Interviewer: The target is an acylphosphatase from unclassified Candidatus Omnitrophota.

Target sequence: MISRIHLFYSGYVQGVGFRFTAERIALSLGLKGWVKNLRDGRVEVVAEGEKGLLEDFMQQIQKSFLGRYIRDVEVAWEEATGEFESFEIGF

Starting binder: QERRRRRLSEREKFEFIARLEAIGDRVMELARRGGSPRDLRRELRRFRRVAEEAESDPELAGFAEDMYESLERLLERAR

Predicted complex (target, then binder):
Amino acid sequence: MISRIHLFYSGYVQGVGFRFTAERIALSLGLKGWVKNLRDGRVEVVAEGEKGLLEDFMQQIQKSFLGRYIRDVEVAWEEATGEFESFEIGF
Amino acid sequence: QERRRRRLSEREKFEFIARLEAIGDRVMELARRGGSPRDLRRELRRFRRVAEEAESDPELAGFAEDMYESLERLLERAR
């Protein structure tokens, strides 16, 4: 069974390699979805996969070099759609 | 000799990452617009030159390699 998580990261999170780090971690865990910068300065992630792997994804981001600069993360668990074939950086 | 530079401060690391990310954004914009292969190659060469400035810092070298691989994947999909 796959799950879906919808994340919004706030803090010093743009222009610091966040999108590329999130992509690398997601690919290593076999997760699918996307990451993108928002105009308001946040980074948005949508990811689908096994629930334990989605939890690992969030942990690995927090433990990375970037974690000290995350001020807040909004987390929403959603119904998975299975619509993604890869994990991509969005524009 | 360049491999013997002192390790960079947190601020210096962010500045290098920001420079690399800005070039990456230009590459992605050029690819989206159908920019010339010559302009694309020029930006990728610039990316590598900036990345070389931080080769002595393993964390930055890793970020730079990850970013370059991500750009290559994006370019493959944009064809």
């Amino acid at each position: 069974m796959i799950s879906r998580i919808h994340l919004f990261y706030s803090g010093y999170v743009q222009g610091v390699g966040f999108r590329f780090t999130a992509e690398r971690i997601a690919l290593s865990l076999g997760l699918k979805g996307w990451v993108k910068n928002l105009r308001d300065g946040r980074v948005e992630v949508v990811a689908e996969g096994e629930k334990g792997l989605l939890e690992d994804f969030m942990q690995q981001i927090q433990k990375s070099f970037l974690g000290r600069y995350i001020r807040d993360v909004e987390v929403a668990w959603e119904e998975a759609t299975g619509e993604f074939e890869s994990f991509e950086i969005g524009f | 000799q360049e491999r013997r530079r002192r390790r960079l401060s947190e601020r210096e690391k962010f500045e290098f990452i920001a420079r690399l990310e800005a070039i990456g954004d230009r590459v992605m914009e050029l690819a989206r617009r159908g920019g010339s292969p010559r302009d694309l190659r020029r930006e990728l060469r610039r990316f590598r030159r900036v990345a070389e400035e931080a080769e002595s810092d393993p964390e930055l070298a890793g970020f730079a390699e990850d970013m370059y691989e991500s750009l290559e994947r994006l370019l493959e999909r944009a064809r």

Designer: Every structure and outcome here is computed by a prediction model, with nothing measured in an assay.

Interviewer: The first candidate is R73W. In helix 3, the binder's Arg73 forms a salt bridge with the target's Glu23 and rests against its Leu27. Predicted binding: up, down or flat?

Designer: Down. The model cannot place this binder confidently, so its contacts are uncertain. Tryptophan has no positive charge to offer Glu23, which may explain the loss. The starting design remains the reference.

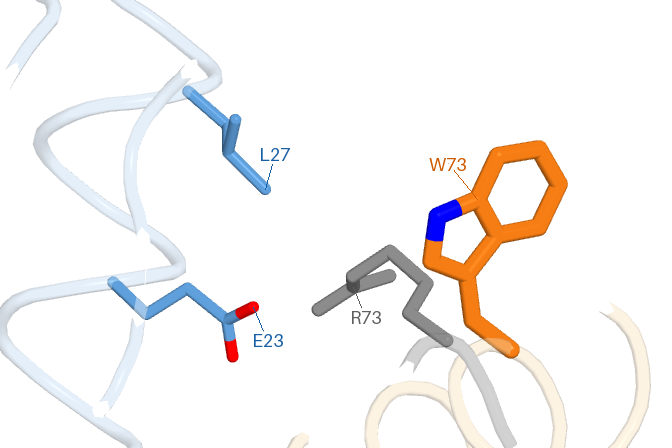
R73W by the target's Glu23 and Leu27, with the old side chain gray, the new one orange and target residues blue. Each close-up shows one of several predicted models, with close polar atoms joined by dashes; a bond that most other predictions lack is treated as absent in the text.

Interviewer: The binder's Met28, in helix 1, lies against the target's Phe91. Tell me what M28E does to predicted affinity.

Designer: Lowers it. Glutamate still reaches Phe91, but a charged group probably suits that aromatic surface less than methionine does. Met28 stays.

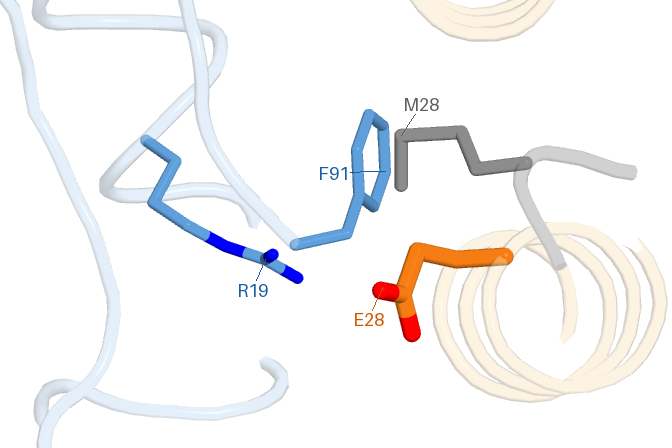
M28E with the target's Arg19 and Phe91.

Interviewer: Gly24, in the binder's helix 1, has no steady contact with the target. Is binding expected to be better or worse after G24A?

Designer: Better. The new methyl group meets the target's Phe20. It likely fills a small gap, and alanine also favors a helix more than glycine does. This becomes the reference.

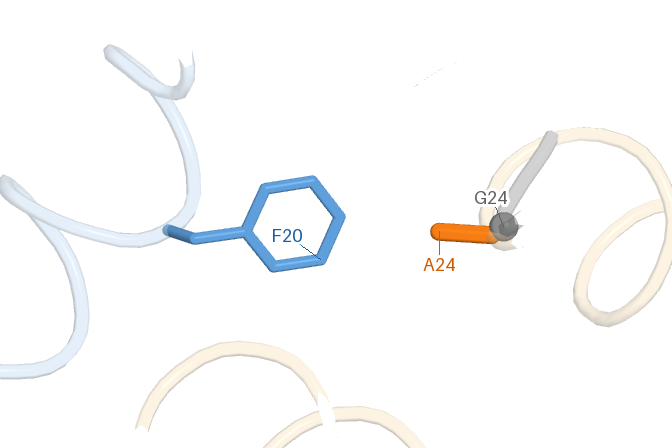
G24A beside the target's Phe20.

Interviewer: In helix 3, the binder's Phe63 touches the target's Phe65, while Arg73 holds the target's Glu23 and Leu27. Were the binder to carry F63L and R73W, how would it fare?

Designer: Likely worse than the reference. Leu63 only grazes the target's Gly17 and Thr21, and Trp73 finds no stable partner. R73W was already unfavorable alone, so the cost of F63L is unclear. Neither is kept.

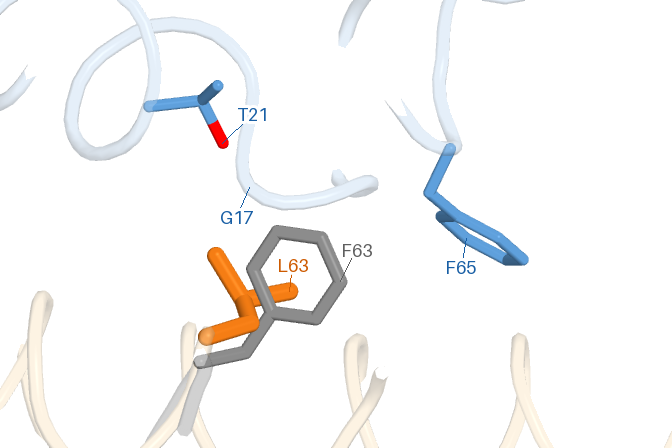
F63L with the target's Gly17, Thr21 and Phe65.

Interviewer: The binder's Phe14, in helix 1, sits against the target's Val16, Phe65 and Tyr69. Does F14Y reduce predicted binding?

Designer: No, it holds about level. Tyr14 keeps Val16 and both touches and hydrogen-bonds to the target's Tyr12, but leaves Phe65 and Tyr69. The trade seems to cancel out, and Phe14 stays.

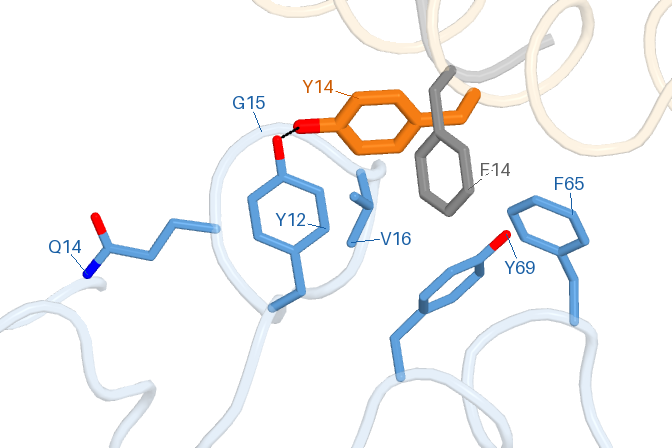
F14Y among the target's Tyr12, Val16, Phe65 and Tyr69.

Interviewer: Asp66, in the binder's helix 3, leans on the target's Arg24 and forms a salt bridge with it. Up, down or flat for predicted binding after D66E?

Designer: Flat. Glutamate makes the same contacts, presumably because the flexible arginine accommodates either length of acid. The reference is unchanged.

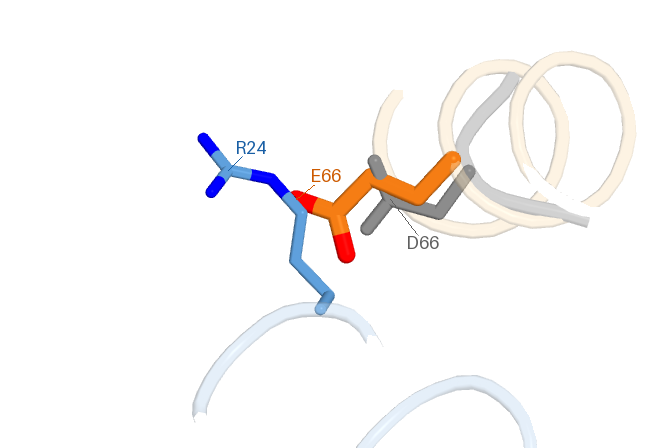
D66E opposite the target's Arg24.

Interviewer: In helix 1, the binder's Glu21 hydrogen-bonds to the target's backbone at Gly15, Val16 and Gly17, touches its Phe20 and pairs with its Arg19. What does E21D do to modelled affinity?

Designer: Raises it. Asp21 fits against Gly15 and Gly17, keeping the Arg19 salt bridge and the backbone bonds to Val16 and Gly17. Backbone NH groups in such a loop suit a carboxylate, and the shorter side chain may hold it there with less freedom to lose. E21D joins the reference.

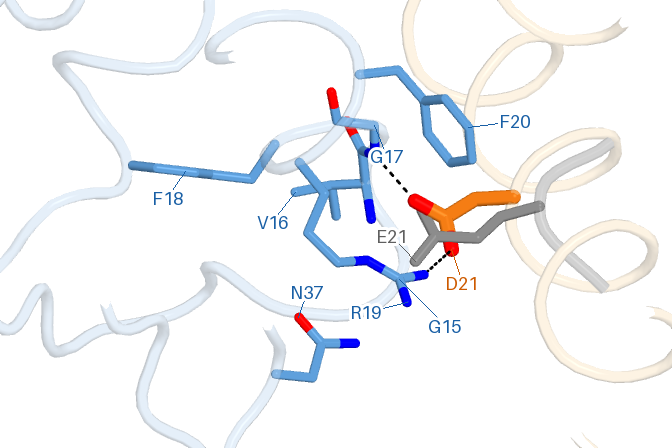
E21D at the target's Gly15, Val16, Gly17 and Arg19.

Interviewer: The binder's Asp25, in helix 1, also pairs with the target's Arg19, and its Phe63 now touches the target's Phe20, Thr21 and Arg24. Better or worse predicted binding with D25S and F63H?

Designer: Much worse. Ser25 offers Arg19 only a hydrogen bond. His63 shifts to the target's Gly17, Phe65 and Leu66 and bonds to its Val16 backbone, while the binder's Asp21 loses both that backbone bond and its salt bridge. Disruption around Asp21 is a plausible cause, though neither edit can be singled out. Both are dropped.

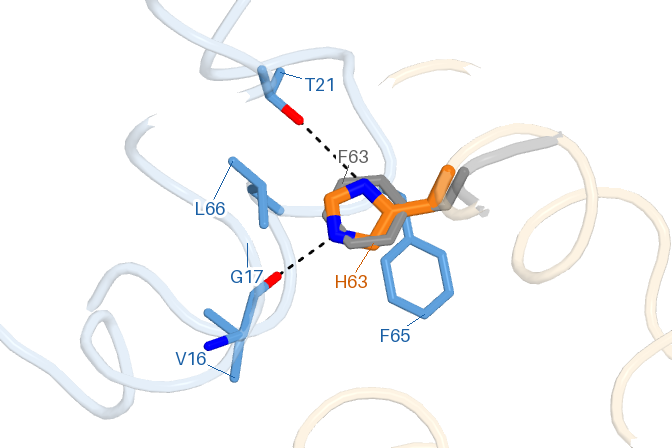
F63H near the target's Val16, Gly17, Phe65 and Leu66, with the old binder laid onto the new pose.

Interviewer: Ser70, in the binder's helix 3, touches the target's Phe20 and hydrogen-bonds to its Glu23. How would a binder with S70L compare?

Designer: Likely far worse than the reference. Leu70 contacts only Glu23, with no hydrogen bond, and the binder's Arg77 loses its bond to the target's Ile89 backbone. In this setting, leucine seems to give up a polar contact without gaining hydrophobic packing. The reference stands.

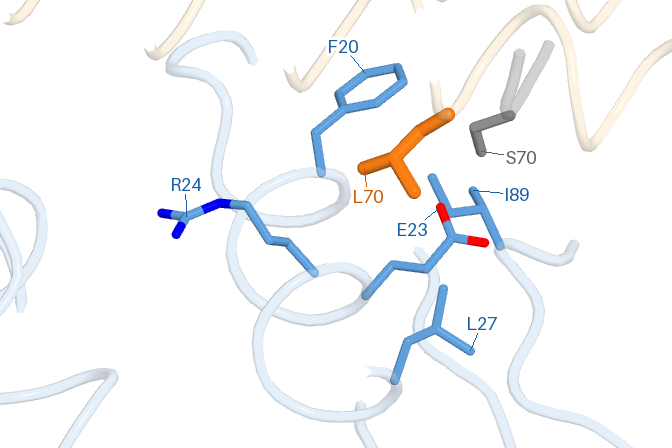
S70L with the target's Phe20, Glu23 and Arg24.

Interviewer: The binder's Ile17, in helix 1, touches the target's Phe65, while Leu60, in helix 3, has no steady target contact. Do I17A and L60I together reduce predicted binding?

Designer: No, they increase it. Ala17 lies against the target's Val16 and Phe65, and Ile60 reaches Phe65 too, as does the binder's Lys13, although its Phe14 lets go. Trimming one side chain and reshaping another may seat that ring better. They share the credit, and both enter the reference.

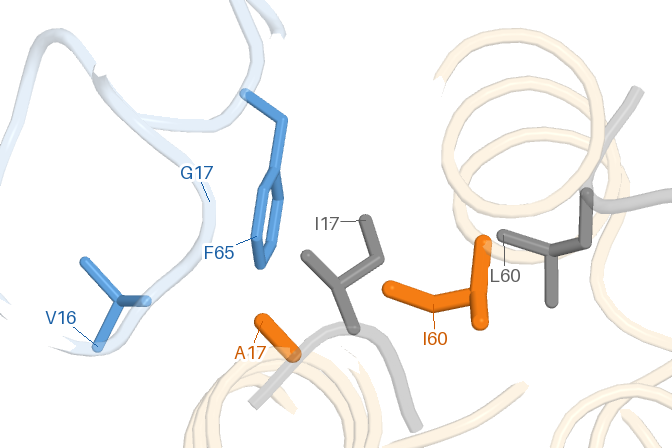
I17A and L60I around the target's Val16, Gly17 and Phe65.

Interviewer: The binder's Asp21 nestles against the target's Gly15, Val16 and Gly17, with backbone hydrogen bonds and a salt bridge to Arg19. Predicted binding after D21F: up, down or flat?

Designer: Sharply down. Phe21 covers the same loop and the target's Phe20, but makes none of the polar bonds, and the binder's Asp25 loses Arg19 as well. The ring probably buries backbone groups without satisfying them. Asp21 stays.

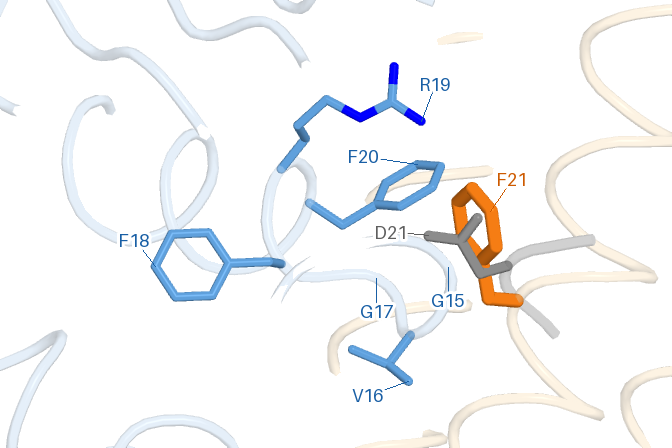
D21F against the target's loop from Gly15 to Gly17, with Arg19 and Phe20.

Interviewer: The binder's Met28 now touches the target's Phe20 and Phe91, and Glu59, in helix 3, touches the target's Phe65. Tell me what M28F with E59Y does to predicted affinity.

Designer: Lowers it greatly. Both new rings keep those partners, but the binder's Ile60 and Phe63 come off the target's Phe65, and its Leu71 comes off Phe20. Added bulk may push neighbors away, though which edit is responsible is unknown. Neither is retained.

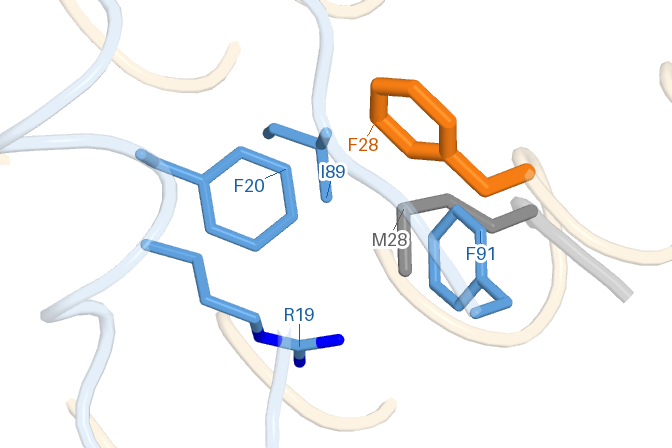
M28F with the target's Phe20, Ile89 and Phe91.

Interviewer: The binder's Glu59 and Phe63 both touch the target's Phe65, and Phe63 also meets its Gly17. Would predicted binding be better or worse after E59K and F63Y?

Designer: Far worse, apparently. Lys59 makes no lasting contact, and Tyr63 hydrogen-bonds to the target's Val16 and Gly17 backbone. Both leave Phe65, and the new bonds seem not to repay that lost packing. The effects can't be separated, and the reference stays.

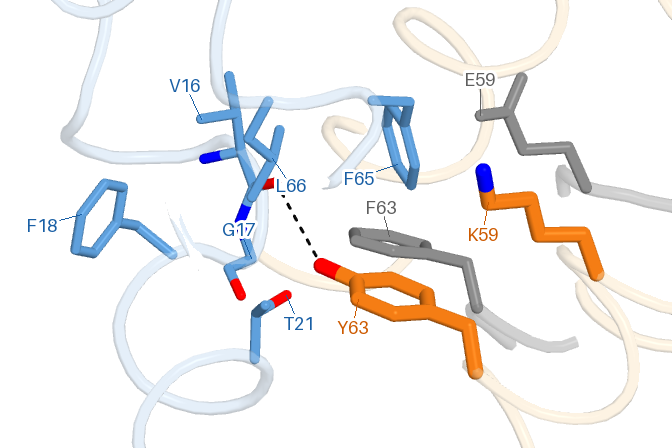
F63Y and E59K with the target's Val16, Gly17 and Phe65.

Interviewer: The binder's Ser70 still contacts the target's Phe20 and Glu23, and Leu74, a turn further along, just brushes the target's Ile89. Were the binder to carry S70L and L74Y, how would it fare?

Designer: Likely better than the reference. Leu70 now lies against the target's Phe20, Glu23 and Arg24, and Tyr74 reaches its Phe91. The binder's Met28 gains the target's Ile89, and its Arg73 bonds to the target's Phe87 backbone. A more continuous hydrophobic patch may explain the gain. S70L alone fared badly, but that was before I17A and L60I, so Tyr74 may not be the whole difference. This is the new reference.

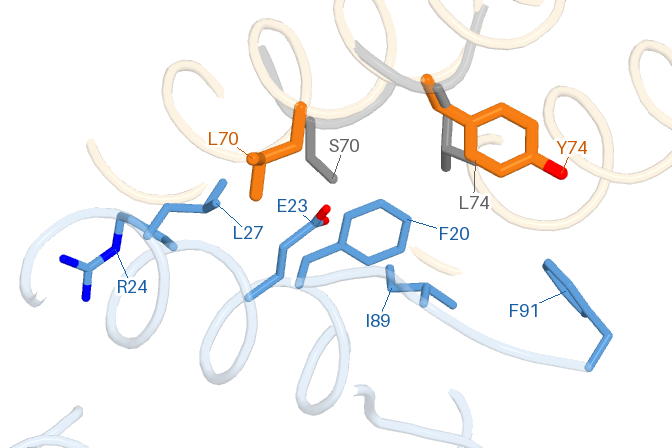
S70L and L74Y with the target's Phe20, Glu23, Arg24 and Phe91.

Interviewer: In helix 1, the binder's Asp25 pairs with the target's Arg19, and Arg32 rests on the target's Phe91. Do D25G and R32K reduce predicted binding?

Designer: Yes, they reduce it. Lys32 keeps Phe91 and bonds to the target's Ile89 backbone, but Gly25 only skims its Phe20, and neither Gly25 nor the binder's Asp21 pairs with Arg19. Lost charge pairing and a looser helix are plausible causes, with neither edit isolated. Both are set aside.

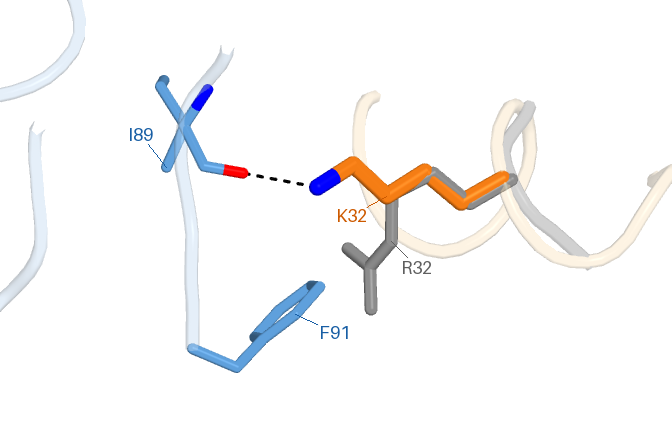
R32K by the target's Ile89 and Phe91, with the old binder laid onto the new pose.

Interviewer: Take D25N alone, at the binder's same salt bridge to the target's Arg19. Is predicted binding up, down or flat?

Designer: Down. Asn25 hydrogen-bonds to Arg19, and the binder's Asp21 again loses its salt bridge. Asparagine is nearly the same shape as aspartate, so the charge itself appears to matter. Asp25 stays.

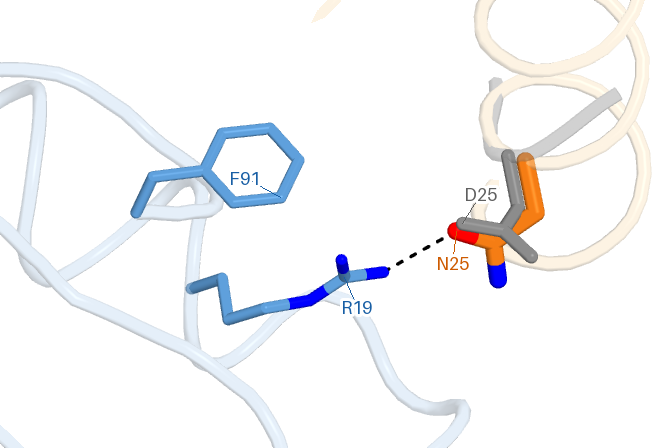
D25N with the target's Arg19 and Phe91.

Interviewer: The binder's Asp21 hugs the target's glycine loop, bonding to the Gly17 backbone and pairing with Arg19. What does D21V do to expected affinity?

Designer: Lowers it steeply. No reliable placement emerges, so there are no new contacts to trust. Like phenylalanine, valine can neither accept side-chain hydrogen bonds nor pair with arginine, the likely problem. Asp21 remains.

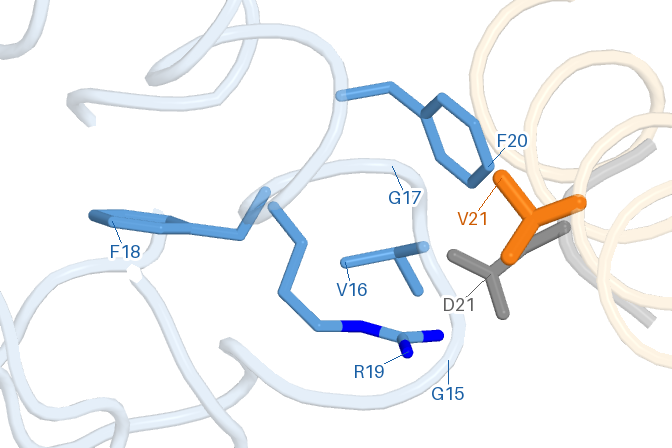
D21V with the target's Gly15, Val16, Gly17 and Arg19.

Interviewer: Ala18, in the binder's helix 1, only grazes the target's Gly15 and Val16. Better or worse after A18R?

Designer: Neither, predicted binding is similar. Arg18 skims the same residues and probably points mostly into solvent. Ala18 is kept.

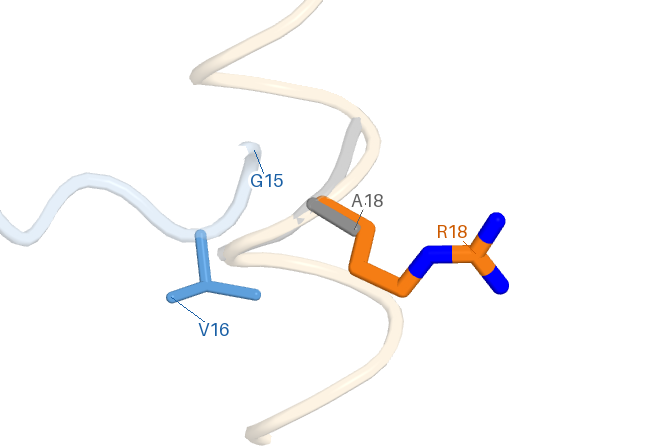
A18R near the target's Gly15 and Val16.

Interviewer: The binder's Asp25 and Asp66 form salt bridges with the target's Arg19 and Arg24, respectively. How would D25N with D66L compare?

Designer: Likely worse than the reference. Asn25 keeps only a hydrogen bond to Arg19, Leu66 hardly reaches Arg24, and the binder's Leu70 loses Arg24 too. D25N is unfavorable alone, so any extra cost from D66L is uncertain. Neither is adopted.

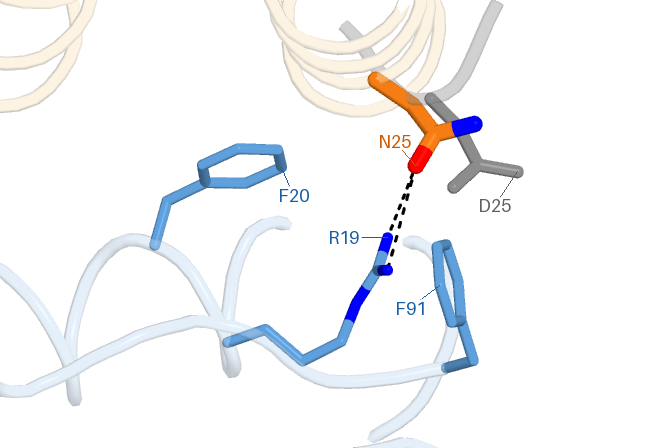
D25N with the target's Arg19, Phe20 and Phe91.

Interviewer: Which design comes out best overall?

Designer: The one carrying I17A, E21D, G24A, L60I, S70L and L74Y. It is predicted to bind far better than the start, with a confidently modelled interface.

Final binder: QERRRRRLSEREKFEFAARLDAIADRVMELARRGGSPRDLRRELRRFRRVAEEAESDPEIAGFAEDMYELLERYLERAR

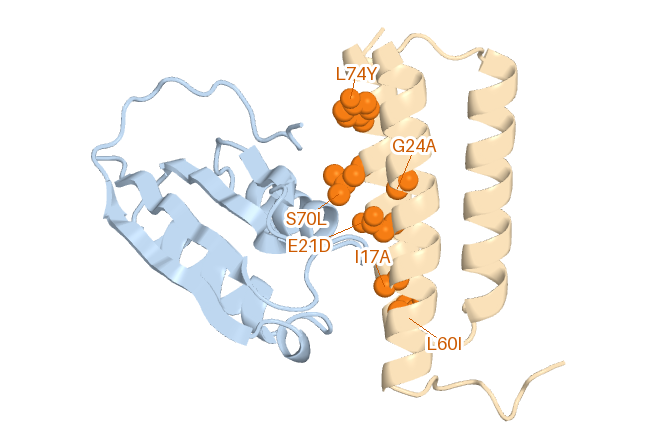
The final complex, with the target pale blue, the binder pale orange and changed side chains as orange spheres.

Interviewer: What does this target want from a binder?

Designer: The predictions favor acids facing the target's Arg19: a short Asp21 that also bonds to the glycine loop, and a charged Asp25 beside it. On helix 3, they favor Arg73 against the target's Glu23, and accept either acid at binder position 66 against its Arg24.

They also favor closely fitted hydrophobic packing. The binder's Ala17, Ile60 and Phe63 surround the target's Phe65. Its Ala24, Met28, Met67, Leu70 and Leu71 cover the target's Phe20, while Met28 and Tyr74 reach Phe91. Leu70 is supported only in a design that also has Tyr74. Binder position 14 takes phenylalanine or tyrosine, and position 18 tolerates arginine.

In the binder, the predictions argue against hydrophobic residues at 21, neutral ones at 25, glutamate at 28 and tryptophan at 73. Replacing Phe63 or Glu59 also looks risky, although that evidence comes only from paired edits.